Designing a minibinder against a YARHG domain-containing protein

How can a small helical protein cover exposed hydrophobic side chains while also satisfying the charged and hydrogen-bonding groups around them? That is the problem at this site on a YARHG domain-containing protein from Hyphomicrobiales, where phenylalanine, isoleucine and leucine lie among arginines, aspartates and amides.

The target sequence is: MADQPCDQLWQQRNSIFKAGGYCFRTPRAIAAFGNAGCKYDNILDVPLSARDRQVVNDIQRIERIKACPR

The starting binder, 77 residues long, is: MSKKEQLLDMLKRVAKEYGAEFAFKLAEEFVKEVKSEDEKKEKAKEFYREVSKISPKASPEMYEIMINNVELILNAD

Predicted starting complex, target first:
């Protein structure tokens, strides 16, 4: 959603990676989601459905357009 | 793994699958700034023309898939 604040976009994107078992590395993501039971250190290895992959791609495009902080 | 390590690992996988020349051409695209989706589409066409000459496995969709993977790594938390 182009109208969402950057933090909400960041949370939506990373909630998908949390559900897929990504092992977060930044303090912000660890604090927000935790790493208990995570499986993947490389983000490209996280299994995403075709739908989730499209959602992540769309969120990243919007974050880039909005110049969200990285 | 660090972002640098993840990018290097991606390029190694690309070189193993498609050949070293393909991987070098893709890495050249990583350093270019792309300002719009229209520019990205034009670069995808140009990339496909070049890499189809050196790899029979190349497809029209590869530029966008691989550049999106780079973006995932660069934005990884």
């Amino acid at each position: 959603m182009a109208d969402q604040p950057c933090d909400q976009l960041w949370q939506q994107r990373n909630s998908i990676f949390k559900a897929g078992g990504y092992c977060f590395r930044t303090p912000r993501a660890i604090a927000a989601f935790g790493n208990a039971g995570c499986k993947y250190d490389n983000i490209l290895d996280v299994p995403l459905s075709a739908r989730d992959r499209q959602v992540v791609n769309d969120i990243q495009r919007i974050e880039r357009i909005k110049a969200c902080p990285r | 793994m660090s972002k640098k390590e993840q990018l290097l690992d991606m390029l190694k996988r690309v070189a193993k699958e498609y050949g070293a020349e393909f991987a070098f051409k893709l890495a050249e695209e990583f350093v270019k700034e792309v300002k719009s989706e229209d520019e990205k589409k034009e670069k995808a066409k140009e990339f496909y023309r070049e890499v189809s000459k050196i790899s029979p496995k190349a497809s029209p969709e590869m530029y966008e898939i691989m550049i999106n993977n780079v973006e995932l790594i660069l934005n990884a938390d």

All structures and binding changes described here are computational predictions, with no measurement to confirm them. Each trial makes one or more replacements in the parent sequence, meaning the best design so far, and is compared with it.

Trial 1. Binder K41, in helix 3, has no lasting contact with the target. What happens when K41E reverses its charge?

Result: Computed binding goes down, and the binder can no longer be placed reliably. The contacts do not explain why. The parent sequence stays.

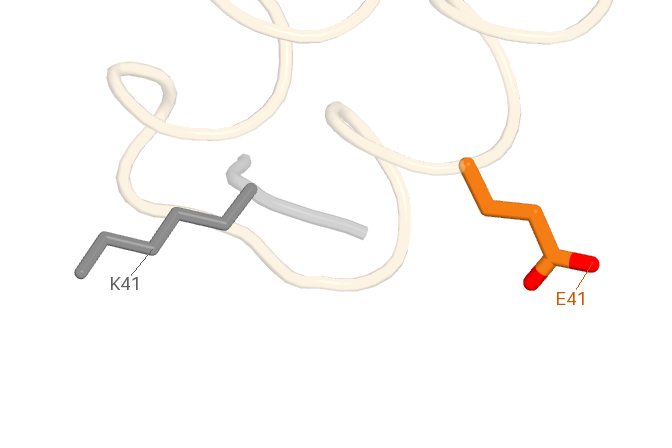
K41E overlaid on the earlier design's pose, with the old side chain gray and the new one orange; target residues, blue in other close-ups, are too distant to appear. In every panel, a dashed line is a polar contact in that particular model; the description keeps to bonds found in a majority of the models.

Trial 2. Binder Q6, in helix 1, touches target N42 and hydrogen-bonds to the I43 backbone. Binder E37, in helix 3, lies against target R61 and pairs with R64, while binder N75, in helix 4, hydrogen-bonds to target Q60 and, through its backbone, R13. How do Q6R, E37A and N75R fare?

Result: They are predicted to be severely damaging and are dropped. No dependable complex emerges. Adding positive charge near an arginine-rich surface may be responsible, but no replacement is isolated.

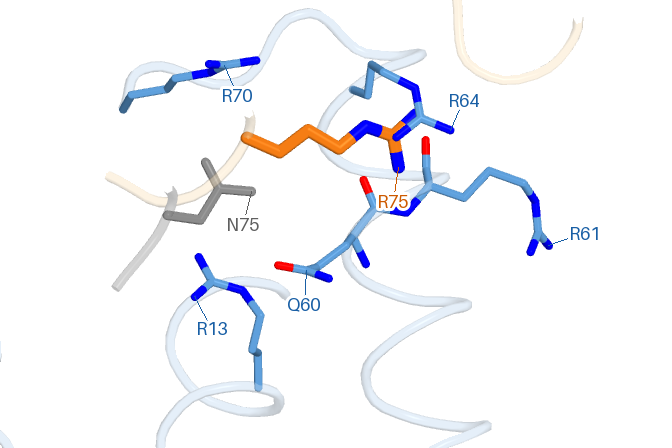
N75R overlaid on the earlier design's pose, with target R13, Q60, R61, R64 and R70.

Trial 3. Binder D9, in helix 1, hydrogen-bonds to target N42, and binder E71, in helix 4, touches target Q60 and forms a salt bridge with R64. The binder's terminal D77 hydrogen-bonds to target W10, N14 and T26, touches A29, and pairs backbones with R25 and T26. What follows from D9N, E71Q and D77S?

Result: A large predicted loss, with no clear binding arrangement, so the set is discarded. Losing several acidic side chains at once may weaken attraction to this basic site.

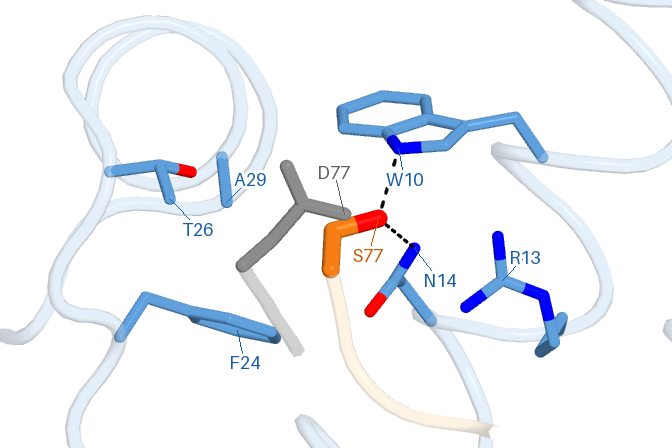
D77S with target W10, N14, T26 and A29.

Trial 4. Binder N75 hydrogen-bonds to target Q60 and R13. What does N75E do?

Result: Computed binding goes down sharply, and N75 stays. The binder's placement becomes uncertain. Despite the nearby target arginines, a short neutral amide may fit better than a longer charged group.

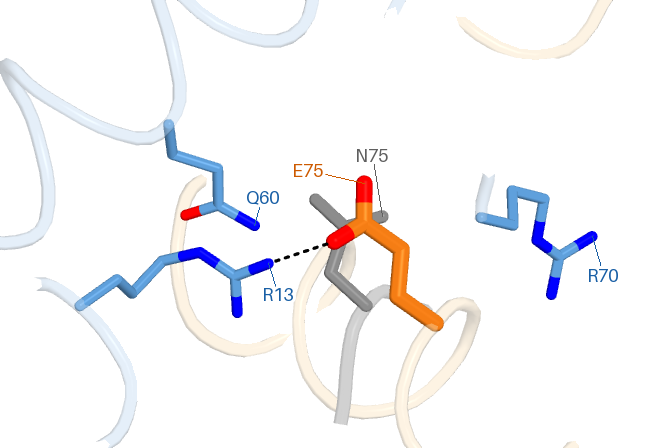
N75E with target R13, Q60 and R70.

Trial 5. Binder D77 nestles among target W10, N14, T26 and A29. How does D77Q compare?

Result: It is predicted to be strongly deleterious and is not kept. No convincing bound structure remains, perhaps because the longer side chain disturbs the backbone pairing with target R25 and T26.

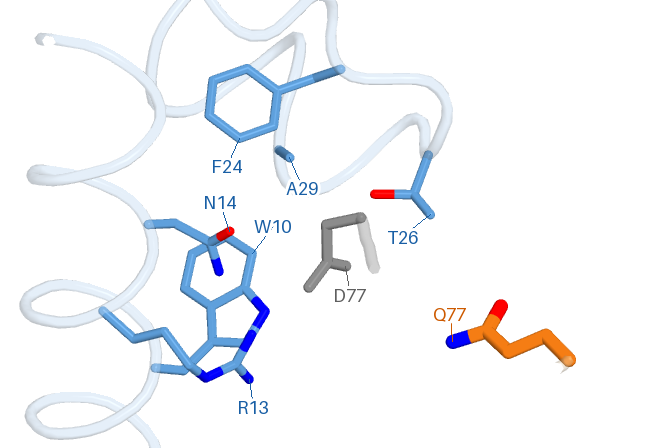
D77Q overlaid on the earlier design's pose, with target W10, N14, T26 and A29.

Trial 6. Binder Q6 touches target N42 and hydrogen-bonds to the I43 backbone. What comes of Q6M?

Result: A large predicted gain, and M6 enters the parent sequence. Methionine gives up the hydrogen bond and rests against both N42 and I43 of the target. Covering hydrophobic surface is probably worth more here than a polar bond that water can also supply.

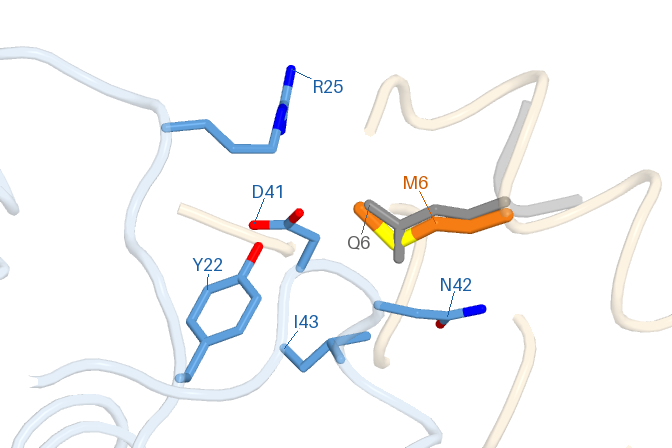
Q6M with target Y22, R25, D41, N42 and I43.

Trial 7. Binder D77 hydrogen-bonds to target W10, N14 and T26. What does D77S do alone?

Result: It is predicted to be neutral, so D77 stays. Serine loses some side-chain contacts but keeps the bond to target W10 and the backbone bonds with R25 and T26. Those may be the interactions that matter most.

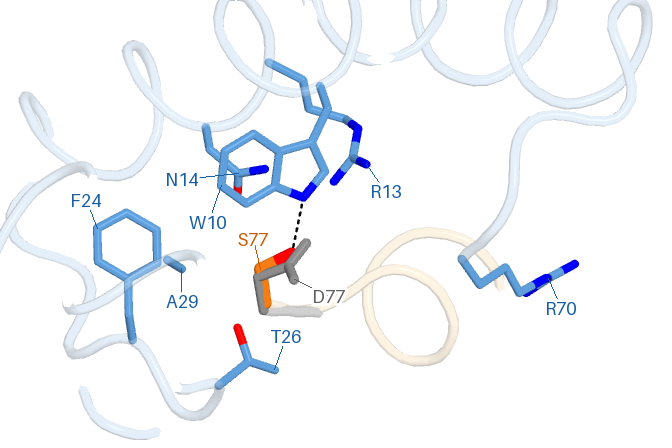
D77S with target W10, N14, F24 and T26.

Trial 8. Binder M1, in the opening loop, touches target D41 and N42 and bonds through its backbone to R25. In helix 4, binder E71 pairs with target R64, and binder L72 touches target F17. What about M1W, E71Q and L72I?

Result: The set is predicted to be tolerated, with no real gain, and is not adopted. Binder I72 reaches target F17, I43, L44, V56 and Q60, and binder N69 gains a hydrogen bond to target R53. Binder W1 loses the R25 bond and Q71 the salt bridge, so gains and losses may cancel.

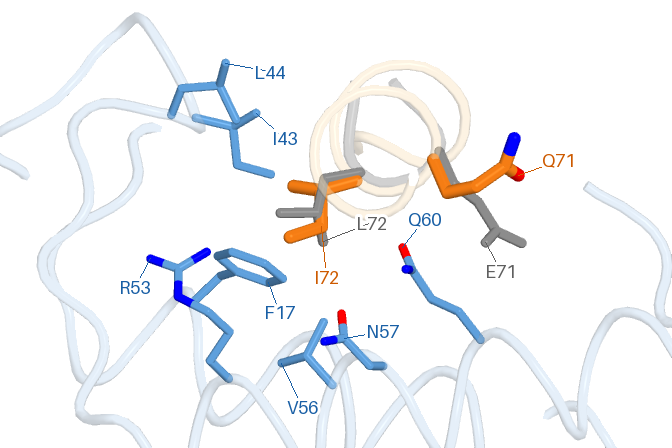
L72I and E71Q with target F17, I43, L44, V56 and Q60.

Trial 9. Binder L72 leans on target F17. How does the unbranched side chain of L72M fare?

Result: Computed binding goes up, and M72 is carried forward. It touches target I43 as well as F17, suggesting that a longer, flexible chain follows this hydrophobic patch more closely.

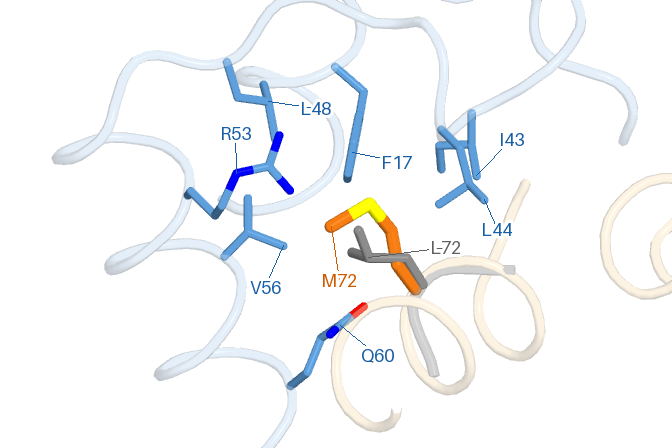
L72M with target F17, I43, L44 and V56.

Trial 10. Binder S2, in the opening loop, and K3, in helix 1, only graze target R25. Binder E71 touches target Q60 and pairs with R64. What do S2Y, K3E and E71L bring?

Result: A large predicted loss, and none is retained. The model finds no trustworthy placement. The missing salt bridge could contribute, although trial 8 loses it without a net penalty, and the other replacements may share the blame.

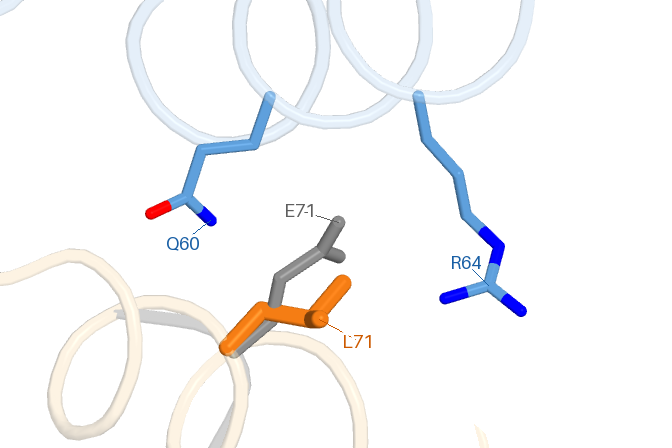
E71L with target Q60 and R64.

Trial 11. Binder Y18, in helix 1, makes no consistent target contact, binder K40, in helix 3, sits near the similarly charged target R64, and binder D77 bonds to target W10, N14 and T26. What is the effect of Y18F, K40M and D77S?

Result: Together they are predicted to be advantageous, and all join the parent sequence. F18 and M40 stay clear of the target, while S77 keeps the W10 and backbone bonds. Binder E71 gains a salt bridge to target R70, and binder R13 now touches target L44. Relief of repulsion may help, though binder K41 now approaches target R64, and the credit cannot be assigned.

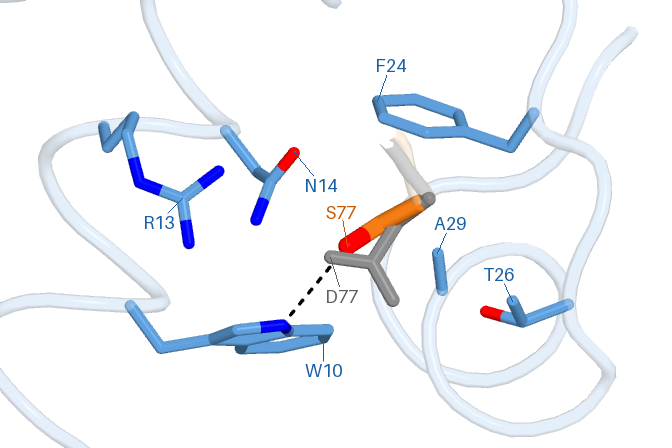
D77S with target W10, R13, N14 and T26.

Trial 12. Binder M10, in helix 1, lies against target L44. What happens with the bulkier M10W?

Result: It is predicted to be damaging, so M10 remains. Tryptophan still touches only target L44. Contacts elsewhere rearrange, with binder M72 reaching that leucine and binder R13 leaving it, so the ring may be shifting its neighbours unfavourably.

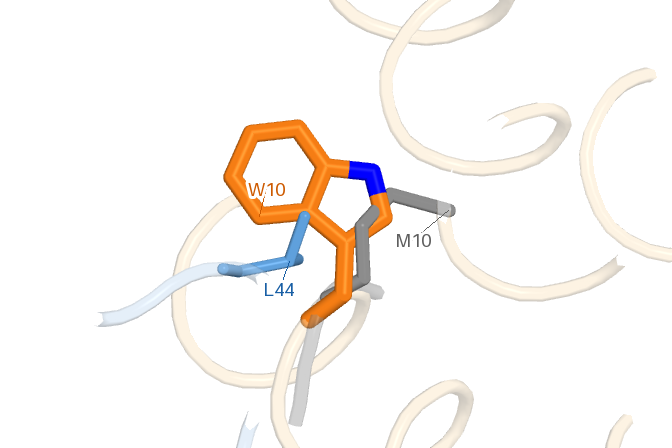
M10W with target L44.

Trial 13. Binder R13, in helix 1, touches target L44 and forms a salt bridge with D45. How does R13I fare?

Result: Computed binding goes down steeply, and the arginine stays. The complex is no longer well defined. Isoleucine offers hydrophobic surface but cannot pair with target D45, which likely accounts for the loss.

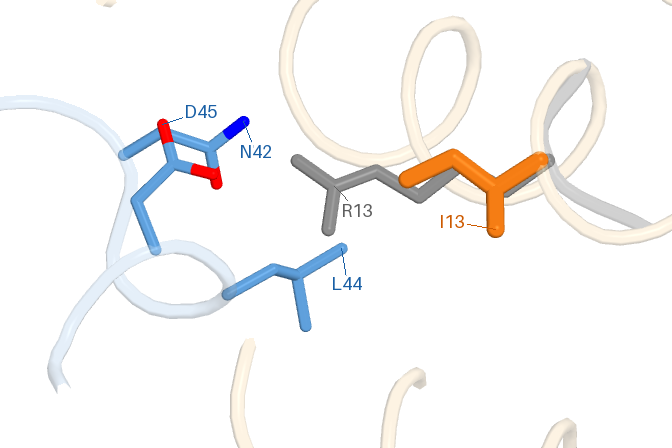
R13I overlaid on the earlier design's pose, with target N42, L44 and D45.

Trial 14. Binder D9 hydrogen-bonds to target N42. What does D9N do by itself?

Result: Computed binding is essentially unchanged, and the parent sequence keeps D9. Asparagine only brushes target N42, so that bond appears dispensable. Each replacement from trial 3 has now been tolerated in another setting, suggesting that their effect depends on combination or background.

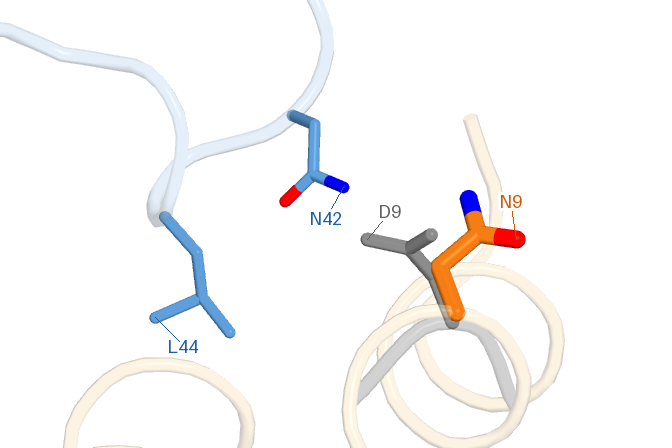
D9N with target N42 and L44.

Trial 15. Binder S77 bonds to target W10 and pairs backbones with R25 and T26. What follows from S77Y?

Result: It is predicted to be highly deleterious, and S77 stays. Tyrosine keeps only the backbone bond to target R25. Together with D77Q, this suggests that a large side chain pushes the terminus out of position.

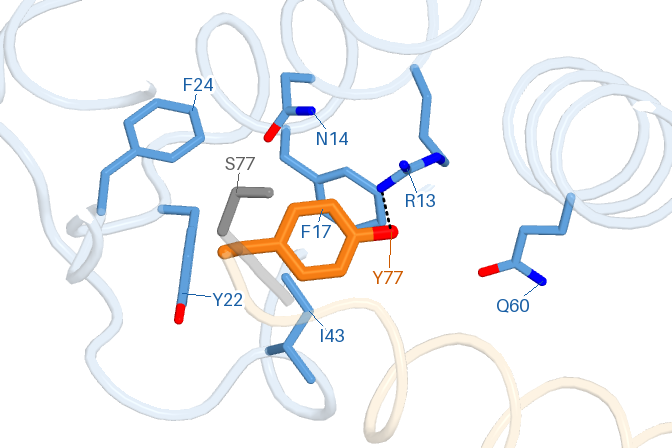
S77Y with target R13, N14, F17, Y22 and F24.

Trial 16. Binder D9 bonds to target N42, while binder I73 and L74, in helix 4, rest against target L44 and R70 respectively. What about D9S, I73T and L74Y?

Result: A large predicted loss rules out the set. Binder S9 and T73 make only glancing contacts, and Y74 has no stable partner. Since D9N is tolerated, poorer packing by helix 4 seems the likelier cause, though it is not isolated.

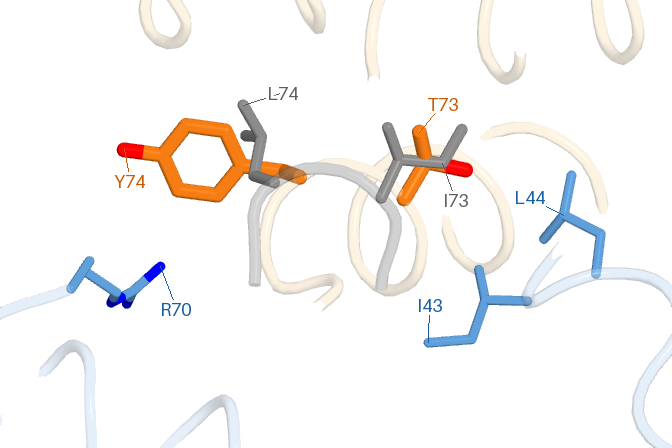
I73T and L74Y with target I43, L44 and R70.

Trial 17. Binder K3 now lies against target R25, despite their shared positive charge. What does K3R do?

Result: Computed binding goes down markedly, so K3 remains. Arginine keeps the like charge nearby but loses the packing, and binder M1, M6 and R13 lose contact with target D41, I43 and L44 respectively. Its broader head group may displace helix 1.

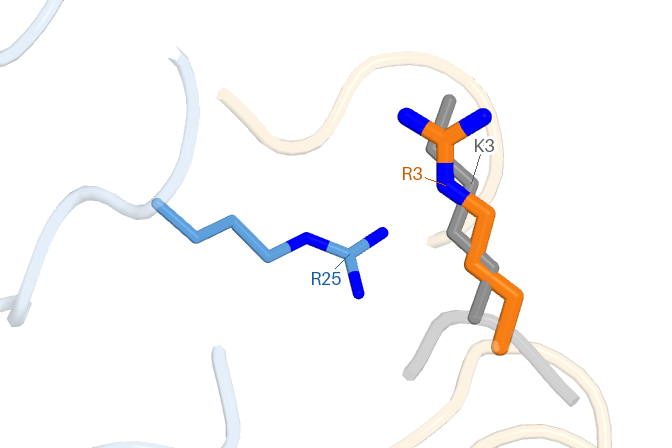
K3R with target R25.

Trial 18. Binder M6 touches target N42 and I43, binder N69, in helix 4, touches target L44, and binder S77 bonds to target W10, R25 and T26. How do M6Q, N69D and S77D fare?

Result: They are predicted to be very damaging and are set aside. Binder D69 adds a salt bridge to target R53 and D77 recovers its polar network, while Q6 trades packing for a hydrogen bond to the target I43 backbone. Trial 6 makes the loss of methionine a plausible cause, although N69D is untested alone.

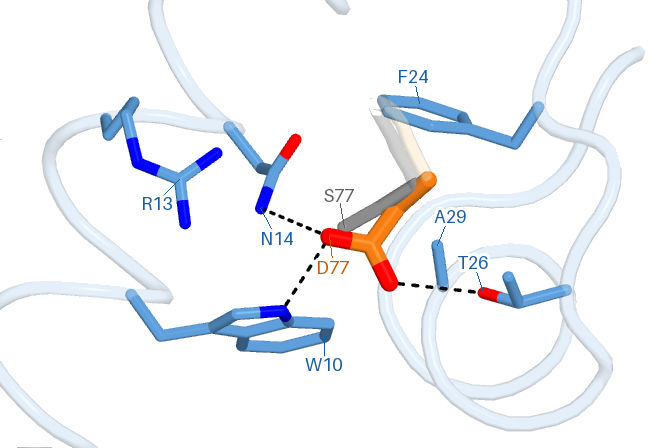
S77D with target W10, N14, T26 and A29.

Trial 19. Binder M6 covers target N42 and I43, binder M72 contacts target F17, I43, V56 and Q60, and binder S77 bonds to target W10, R25 and T26. What comes of M6N, M72L and S77T?

Result: A predicted loss, and the parent sequence stands. Binder N6 merely skims target R25, and L72 loses target I43 and V56. Binder T77 keeps the backbone bonds, exchanges target W10 for N14, and touches Y22 and F24. Uncovering target I43 may explain the decline, but the effects are not separated.

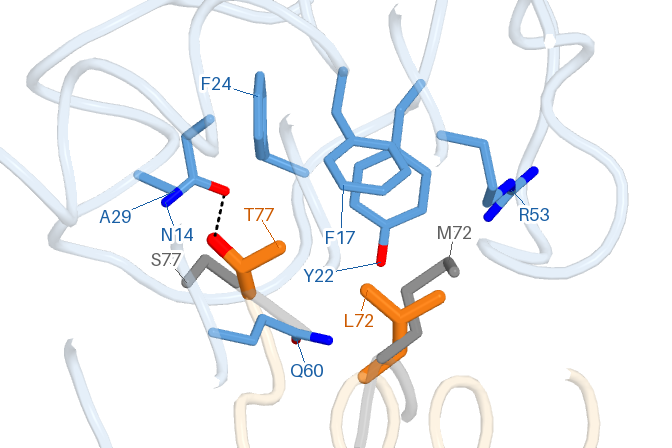
S77T and M72L with target N14, F17, Y22, F24 and Q60.

The best design overall comes from trial 11 and carries Q6M, Y18F, K40M, L72M and D77S. Its predicted binding is far better than that of the starting binder, and its interface is modelled with confidence.

Its sequence is: MSKKEMLLDMLKRVAKEFGAEFAFKLAEEFVKEVKSEDEMKEKAKEFYREVSKISPKASPEMYEIMINNVEMILNAS

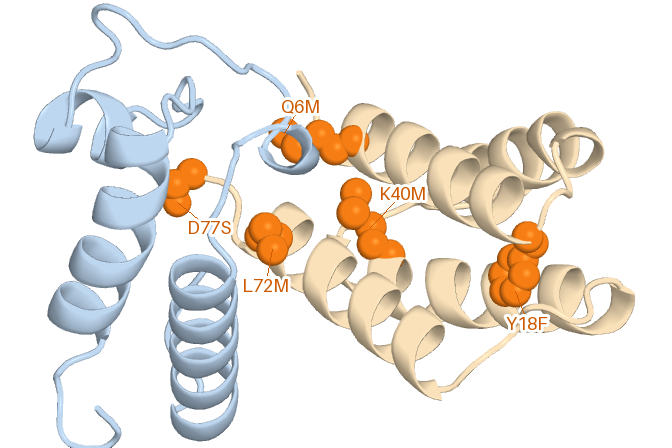
The whole final complex, with the target pale blue, the binder pale orange and side chains that differ from the start as orange spheres.

What, then, does this target want? The predictions favor flexible hydrophobic side chains over its nonpolar patch, most clearly methionine at binder position 6, against target N42 and I43, and at position 72, against target F17, I43 and V56. Binder M10 and I73 cover target L44.

Around that patch, they favor binder R13 paired with target D45, and a short amide at binder position 75 for target Q60. Binder E71 pairs with target R64 and R70, though its own contribution is unresolved. Binder position 77 suits a short polar residue, serine or aspartate, that preserves backbone pairing with target R25 and T26.

In the binder, the predictions argue against long or bulky residues at 77, tryptophan at 10, isoleucine at 13, arginine at 3, and glutamate at 41 or 75. They also counsel caution in removing several acidic groups together, or in trading hydrophobic cover of target I43 for extra polar contacts.